Designing a minibinder against a Legionella Notch-like protein

The target is a neurogenic locus notch like protein from Legionella, or possibly one domain of it.

Target sequence: MHHQTLAIFIFMAFSTVTSAQCIQDQYGEVVCGKGACLTDSNLKVVCSPYKNGECEKDSYGKVICGPGQCLRNRDGSVVCSTYPEGGCAKDQYGEVVCGAGECVKDRNGMVVCGGEGESCELNSYGEVKCGK

Starting binder, 86 residues: MSKAEAIVERMLEVFSSPEHRELRRLLQRLKAAIEAGGSEEAFAEAKKLFMDIRRQMVETLGPEERSQGLNLLSALMGEYQKMRDQ

Folding the sequences together gives this model.
């Protein structure tokens, strides 16, 4: 709550509630996007052009963005869900799997994903159940 | 046709090339288990086949096809669980 005020309380601080949609660049300017923003290896701010979309850096420091969740795969590439609010999870081999809804790993290490707008949970038998 | 059946049919189309013959054989067995309905034998067979299909995809597909296949399999498993629950 007191990010801008805590260091200074004194600097006439205004607390800034920083969402994943705005960050400062290397020159101190605030850069905002429709979705998440990250700084690439060249210190450039890259923001997702998708509303509430996410971003992730690949192993070369390049920012990759998509409409939904993004995770870095075991080979260093980035995989993103192509669905707004779509999720991703890693399976037991570290492979990123994405879907239209929430993704959850089951007891066998397999990723199960719901359809659009669905959430998922793991039951007591280790099975993933998805639905709205 | 159920959503699970639709997804397995799409997977058979995606992996129609000759180099995917073993994967397609597993998918055809999975399709049969889905069509057989909700017996415990059919559910046990489908569960085994999900694991075999995932293994085949990881071991034999390049990165792009593997990602596509695993994404489809994950959606299929979600829809199949709904069929088991009615």
């Amino acid at each position: 709550m007191h990010h801008q005020t805590l260091a200074i309380f004194i600097f006439m601080a205004f607390s800034t509630v920083t969402s994943a949609q705005c960050i400062q660049d290397q020159y101190g300017e605030v850069v905002c996007g429709k979705g998440a923003c990250l700084t690439d290896s060249n210190l450039k701010v890259v923001c997702s052009p998708y509303k509430n979309g996410e971003c992730e850096k690949d192993s070369y420091g390049k920012v990759i963005c998509g409409p939904g969740q993004c995770l870095r795969n075991r080979d260093g590439s980035v995989v993103c869900s192509t669905y707004p609010e779509g999720g991703c999870a890693k399976d037991q081999y570290g492979e990123v799997v994405c879907g239209a809804g929430e993704c959850v790993k089951d007891r066998n290490g397999m990723v199960v994903c719901g359809g659009e707008g669905e959430s998922c949970e793991l039951n007591s038998y280790g099975e993933v159940k998805c639905g709205k | 046709m159920s959503k699970a059946e639709a997804i397995v049919e799409r997977m058979l189309e995606v992996f129609s090339s000759p180099e995917h013959r073993e994967l397609r054989r597993l998918l055809q067995r999975l399709k049969a288990a889905i069509e057989a309905g909700g017996s415990e034998e059919a559910f046990a067979e489908a569960k085994k086949l999900f694991m075999d299909i995932r293994r085949q995809m990881v071991e034999t597909l390049g990165p792009e096809e593997r990602s596509q296949g695993l994404n489809l399999l994950s959606a299929l498993m979600g829809e199949y669980q709904k069929m088991r629950d009615q």

Every structure and binding effect described here is a computational prediction, and none is a measurement.

The first candidate makes two substitutions in the binder, R54L and S74W. R54, on helix 3, forms a salt bridge with the target's D91, lies against its Q92, Y93 and M110, and hydrogen bonds to its G109 backbone. S74, on helix 4, touches target V112 and C113 and shares a backbone hydrogen bond with C113. Predicted affinity decreases sharply, and no reliable complex emerges. Leucine cannot form the salt bridge, and tryptophan probably crowds a site where the backbones meet. The starting design remains the incumbent.

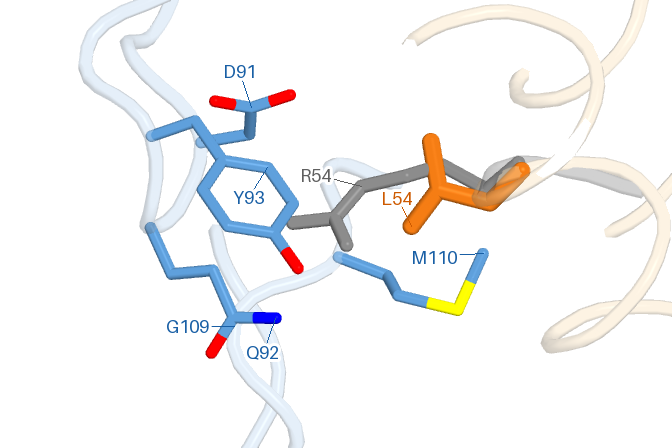
R54L laid onto the incumbent's pose near target D91, Y93 and M110, with the old side chain gray, the new one orange and target residues blue. Dashes in these pictures mark polar contacts in a single prediction; the discussion ignores those that don't recur across predictions.

K47L replaces a helix 3 lysine that only grazes target N108. The predicted effect is negative. Leucine makes no lasting contact, while farther away binder Q81 trades packing against target K129 for a hydrogen bond, and binder R84 approaches that same positive lysine. These shifts do not clearly explain the loss.

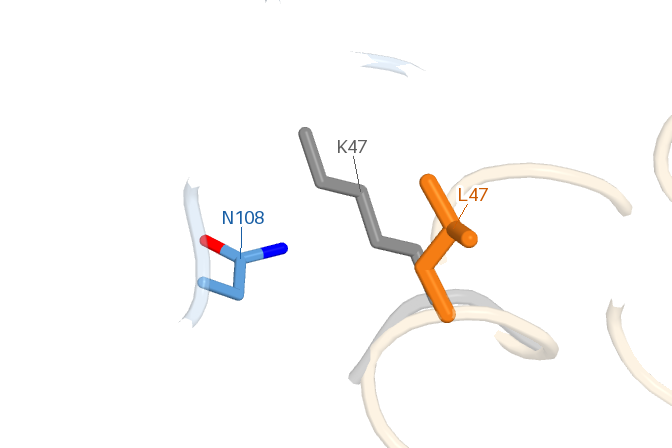
K47L beside target N108.

Next come R54N, R66D and S74F, revisiting two positions and adding R66, a helix 4 residue that forms a salt bridge with target E95. The trio is predicted to destabilize the complex severely, leaving its arrangement uncertain. Both arginines lose their positive charge, aspartate would face another acid, and position 74 again receives a large ring. Any of these could be responsible.

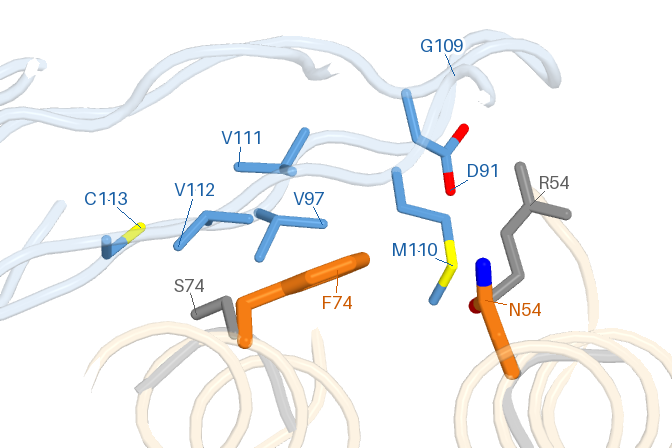
S74F and R54N laid onto the incumbent's pose, with target D91, M110, V112 and C113.

M77L alters a helix 4 methionine resting on target M110 and V112. Predicted affinity decreases. Leucine reaches both partners, but binder V58 loses target Y93 and binder Q81 loses target K129. A branched side chain may seat the helix a little differently from flexible methionine.

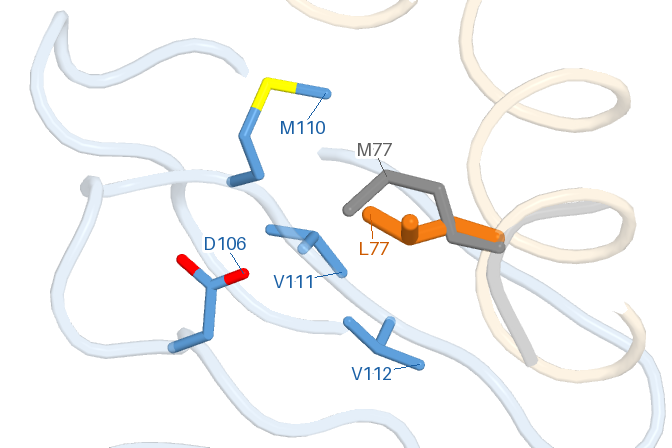
M77L with target M110 and V112.

The following candidate combines F50A, M77E and Q81A. Besides the packing of M77, binder F50 brushes target M110 and Q81 leans on target K129. The predicted effect is strongly negative, with no dependable binding pose. The alanines remove packing surface, and glutamate would bring a charge onto a hydrophobic patch, where shedding water is costly.

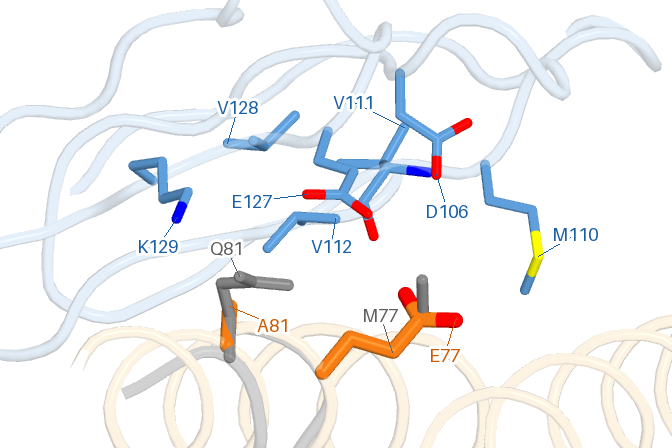
M77E and Q81A laid onto the incumbent's pose, near target M110, V112 and K129.

M77R and K82W change the same methionine and a helix 4 lysine paired with target E118. Here predicted affinity falls steeply, and the binder cannot be placed with confidence. A charge on the hydrophobic patch and a lost salt bridge are both plausible causes.

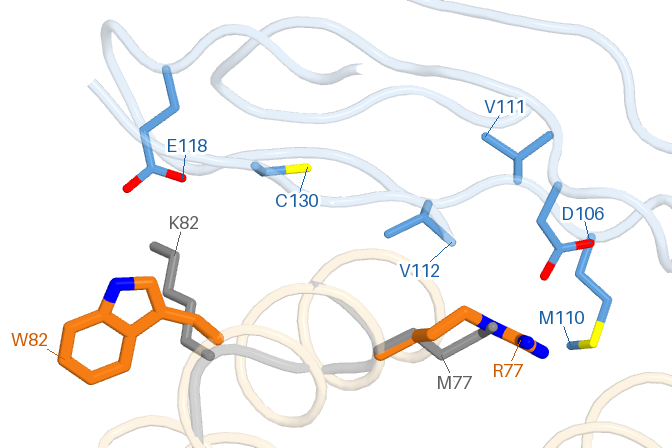
M77R and K82W laid onto the incumbent's pose, near target M110, V112 and E118.

L70I swaps one isomer for another where helix 4 packs against target E95 and V97. This is predicted to destabilize the complex greatly, and no trustworthy pose remains. Isoleucine branches closer to the backbone and favors helices less, so the site probably depends on shape as well as hydrophobicity.

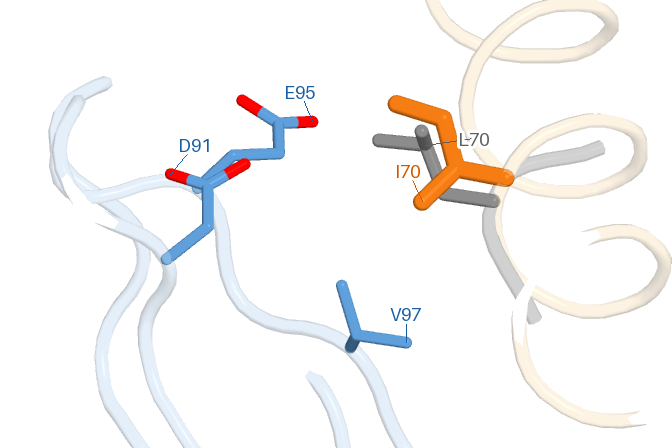
L70I with target D91, E95 and V97.

N71D and L73Y both fall on helix 4. N71 touches target C98 and hydrogen bonds to its backbone, while L73 just reaches target M110. The predicted effect is large and negative, with the docking unresolved. Aspartate lacks asparagine's side-chain hydrogen bond donor, and tyrosine may be too bulky, but the two cannot be judged separately.

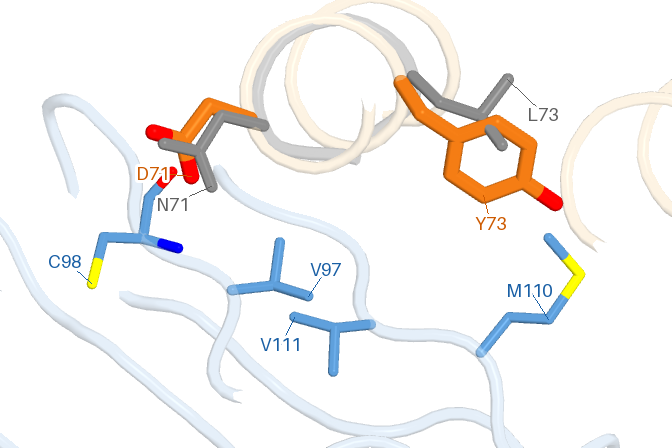
N71D and L73Y laid onto the incumbent's pose, near target C98 and M110.

G62P and S67T change a loop glycine with no regular target contact and a helix 4 serine that skims target V79. Predicted affinity increases, and this candidate becomes the incumbent. Threonine now packs against V79, proline stays clear of the target, and binder V58 loses target Y93. The added methyl group or a stiffer loop could account for the gain.

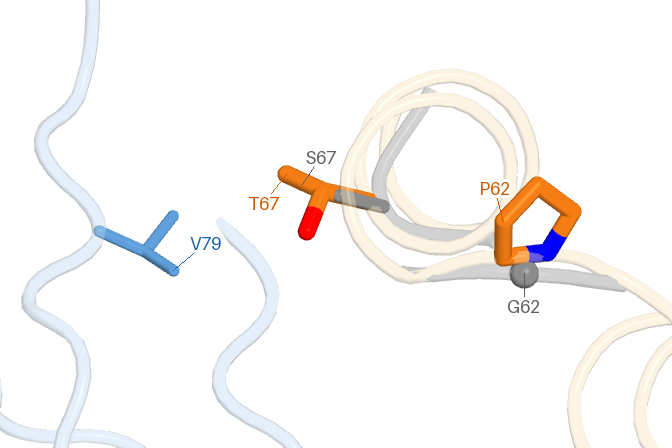
S67T and G62P, with target V79.

S74A removes the hydroxyl from the serine lying against target V112 and C113. The substitution is predicted to stabilize the complex and is carried forward. Alanine keeps both contacts and the backbone hydrogen bond, and also reaches target V111. A small, nonpolar, helix-favoring residue seems to suit this close approach, consistent with the poor showing of candidates carrying rings here.

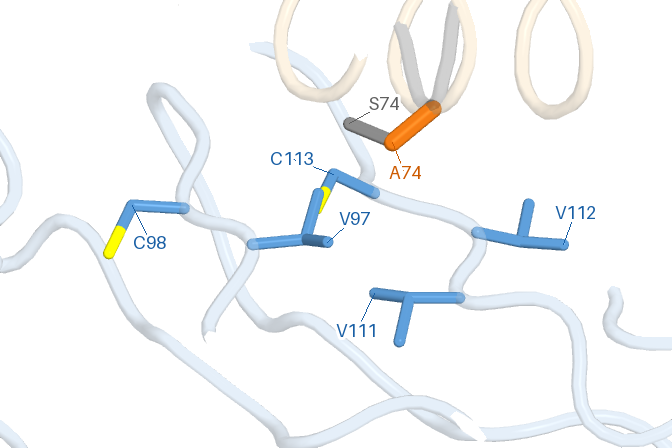
S74A among target V111, V112 and C113.

The next candidate carries M51I, M77I and G78M. M51, on helix 3, packs against target N108 and M110, M77 covers target M110 and V112, and G78 lightly touches target V112 and C113. Predicted affinity decreases substantially. I77 keeps its partners and M78 contacts target V112, C113, G114 and C130, but I51 only grazes M110, and binder D85 stops packing against target K129. New contacts need not mean a better fit: a long side chain in place of glycine may wedge the helix outward.

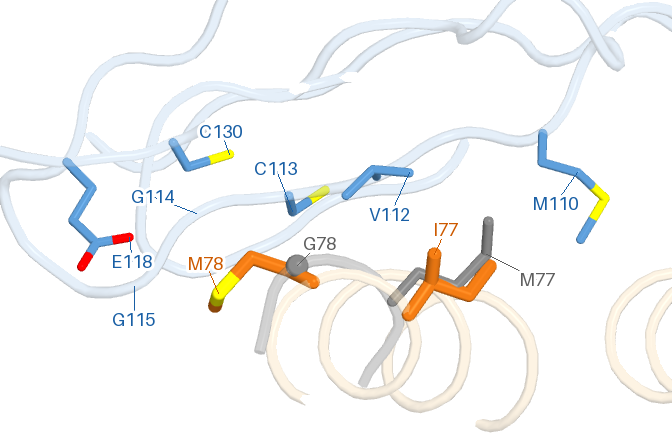
G78M and M77I with target M110, V112, C113 and C130.

A6K, R55K and N71F arrive together. Binder A6 and R55 have no persistent target contacts, whereas N71 hydrogen bonds to the target's C98 backbone. The predicted effect is positive, and all three enter the incumbent. Phenylalanine gives up the hydrogen bond but spreads across target Y83, C98, G99 and A100, while binder A74 loses target V111. Neither lysine engages the target, so broader packing by the ring is a likely explanation, though it is not tested alone.

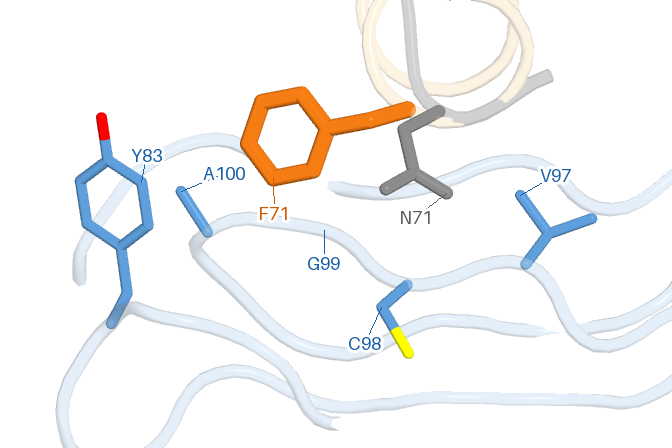
N71F with target Y83, C98, G99 and A100.

E79M and R84K alter a binder glutamate close to the like-charged target E118 and an arginine paired with target E127. They are predicted to destabilize the complex. Methionine makes no stable contact, and lysine preserves the salt bridge. Removing a repulsion might be expected to help, so the contacts leave this result unexplained.

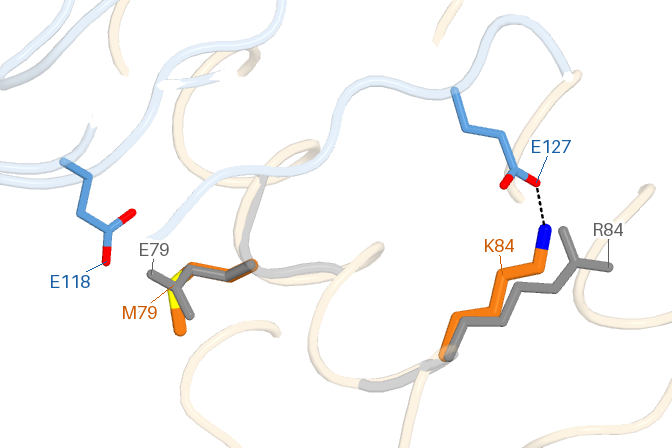
R84K and E79M with target E118 and E127.

R54Y, F71S and A74I change three central binder residues. R54 pairs with target D91 and packs against target Y93 and M110, although it also sits near the positive target R74. F71 covers the target patch around C98, and A74 meets target V112 and C113. Predicted affinity drops heavily, and no convincing pose is found. The lost charge, the lost ring and crowding at position 74 could all contribute.

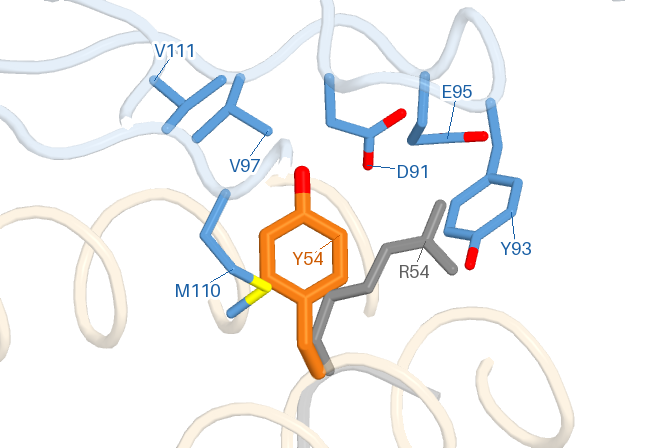
R54Y laid onto the incumbent's pose, near target D91, Y93 and M110.

M77V shortens the side chain spanning target M110 and V112. The predicted effect is negative. Valine reaches only V112, and although binder L73 picks up M110, binder Q81 loses target K129 and R84 loses its salt bridge to target E127. As with leucine, a branched replacement appears to disturb contacts farther along the helix.

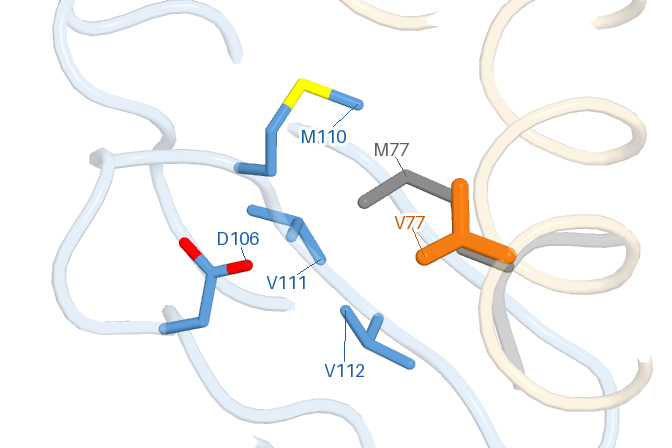
M77V with target M110 and V112.

G37L, M51I and T67S involve a binder loop glycine away from the interface, the methionine on target M110, and the threonine that now only brushes target V79. Predicted affinity is essentially unchanged, and the incumbent stays. L37 makes no steady contact, while I51 and S67 touch their partners only lightly. Unless the effects cancel, these positions are fairly tolerant, which suggests that threonine was not essential to the earlier gain.

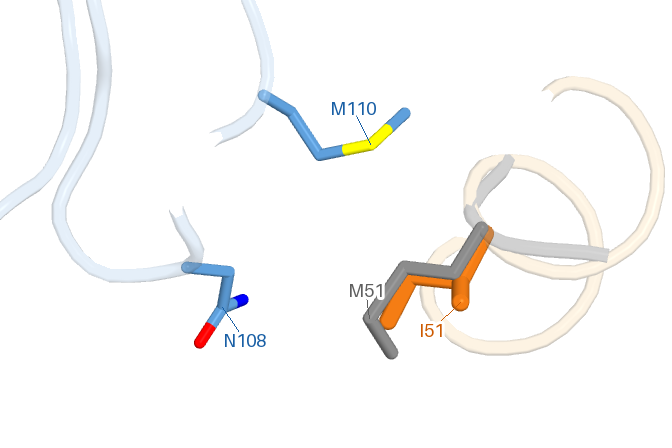
M51I with target N108 and M110.

Another candidate brings R66W, L73Y and Q81M to helix 4. The original residues respectively pair with target E95, graze target M110 and rest on target K129. For this set the predicted effect is very negative, and the binding geometry is uncertain. The E95 salt bridge cannot survive, and two added rings may be hard to accommodate.

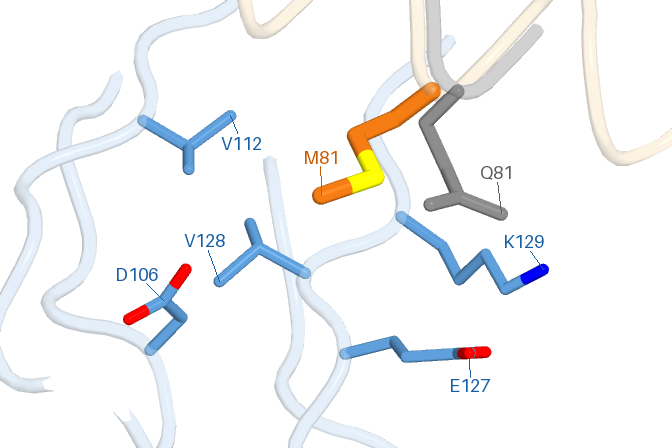
Q81M laid onto the incumbent's pose, near target V112, E127 and K129.

V58A, L70M and R84K replace a binder valine at the edge of target R74 and E95, the leucine on target E95 and V97, and the arginine paired with target E127. Predicted affinity decreases. A58 loses contact, M70 retains only V97, and K84 keeps the salt bridge. Thinner packing around E95 may be the cause, though R84K also appears in an earlier losing candidate.

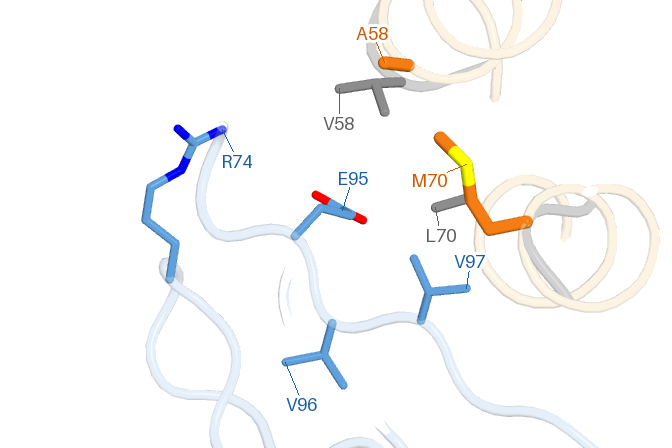
L70M and V58A with target R74, E95 and V97.

R66Y, M77I and Q81K change the binder's partners for target E95, for M110 and V112, and for K129. The combination is predicted to destabilize the complex markedly, with no well-defined pose. It removes a salt bridge, puts a branched residue at 77 and would set one lysine beside another, each a possible liability.

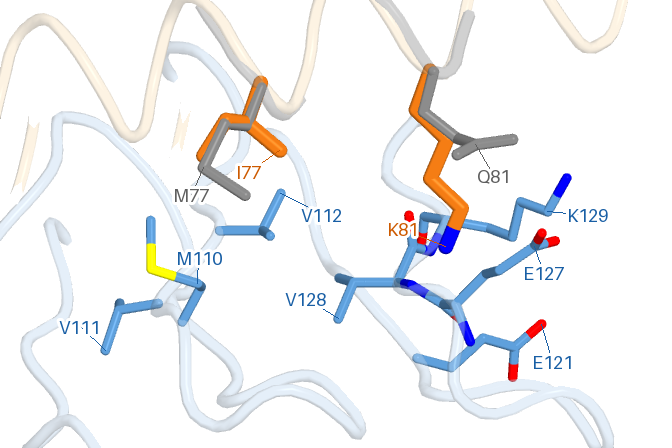
M77I and Q81K laid onto the incumbent's pose, near target M110, V112 and K129.

The best design overall carries A6K, R55K, G62P, S67T, N71F and S74A. Its predicted affinity is far higher than that of the starting binder, and its interface is modelled with confidence.

Final sequence: MSKAEKIVERMLEVFSSPEHRELRRLLQRLKAAIEAGGSEEAFAEAKKLFMDIRKQMVETLPPEERTQGLFLLAALMGEYQKMRDQ

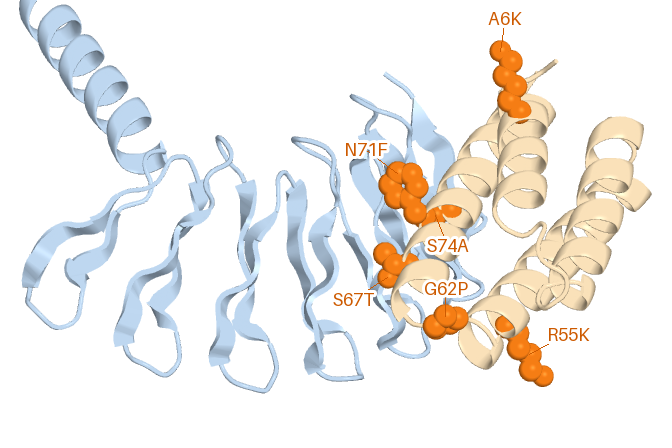
The final complex, with the target pale blue, the binder pale orange and the side chains that differ from the start shown as orange spheres.

Against this target, the predictions favor a closely fitted hydrophobic face on binder helix 4. That means leucine at 70 against target E95 and V97, phenylalanine at 71 across target Y83 and C98 to A100, alanine at 74 where the backbone meets target C113, and methionine at 77 over target M110 and V112. Single substitutions support the choices at 70, 74 and 77, while the case for 71 comes from combined changes.

Around that face, the favored design keeps salt bridges from binder R54, R66, K82, R84 and D85 to target D91, E95, E118, E127 and K129 respectively, with binder Q81 also resting on K129. None of these binder residues is varied alone, so their individual worth is uncertain. The predictions argue against isoleucine at 70 and branched residues at 77 and, less directly, against bulk at 73, 74 or 78, charge at 77, and giving up the arginines at 54 and 66.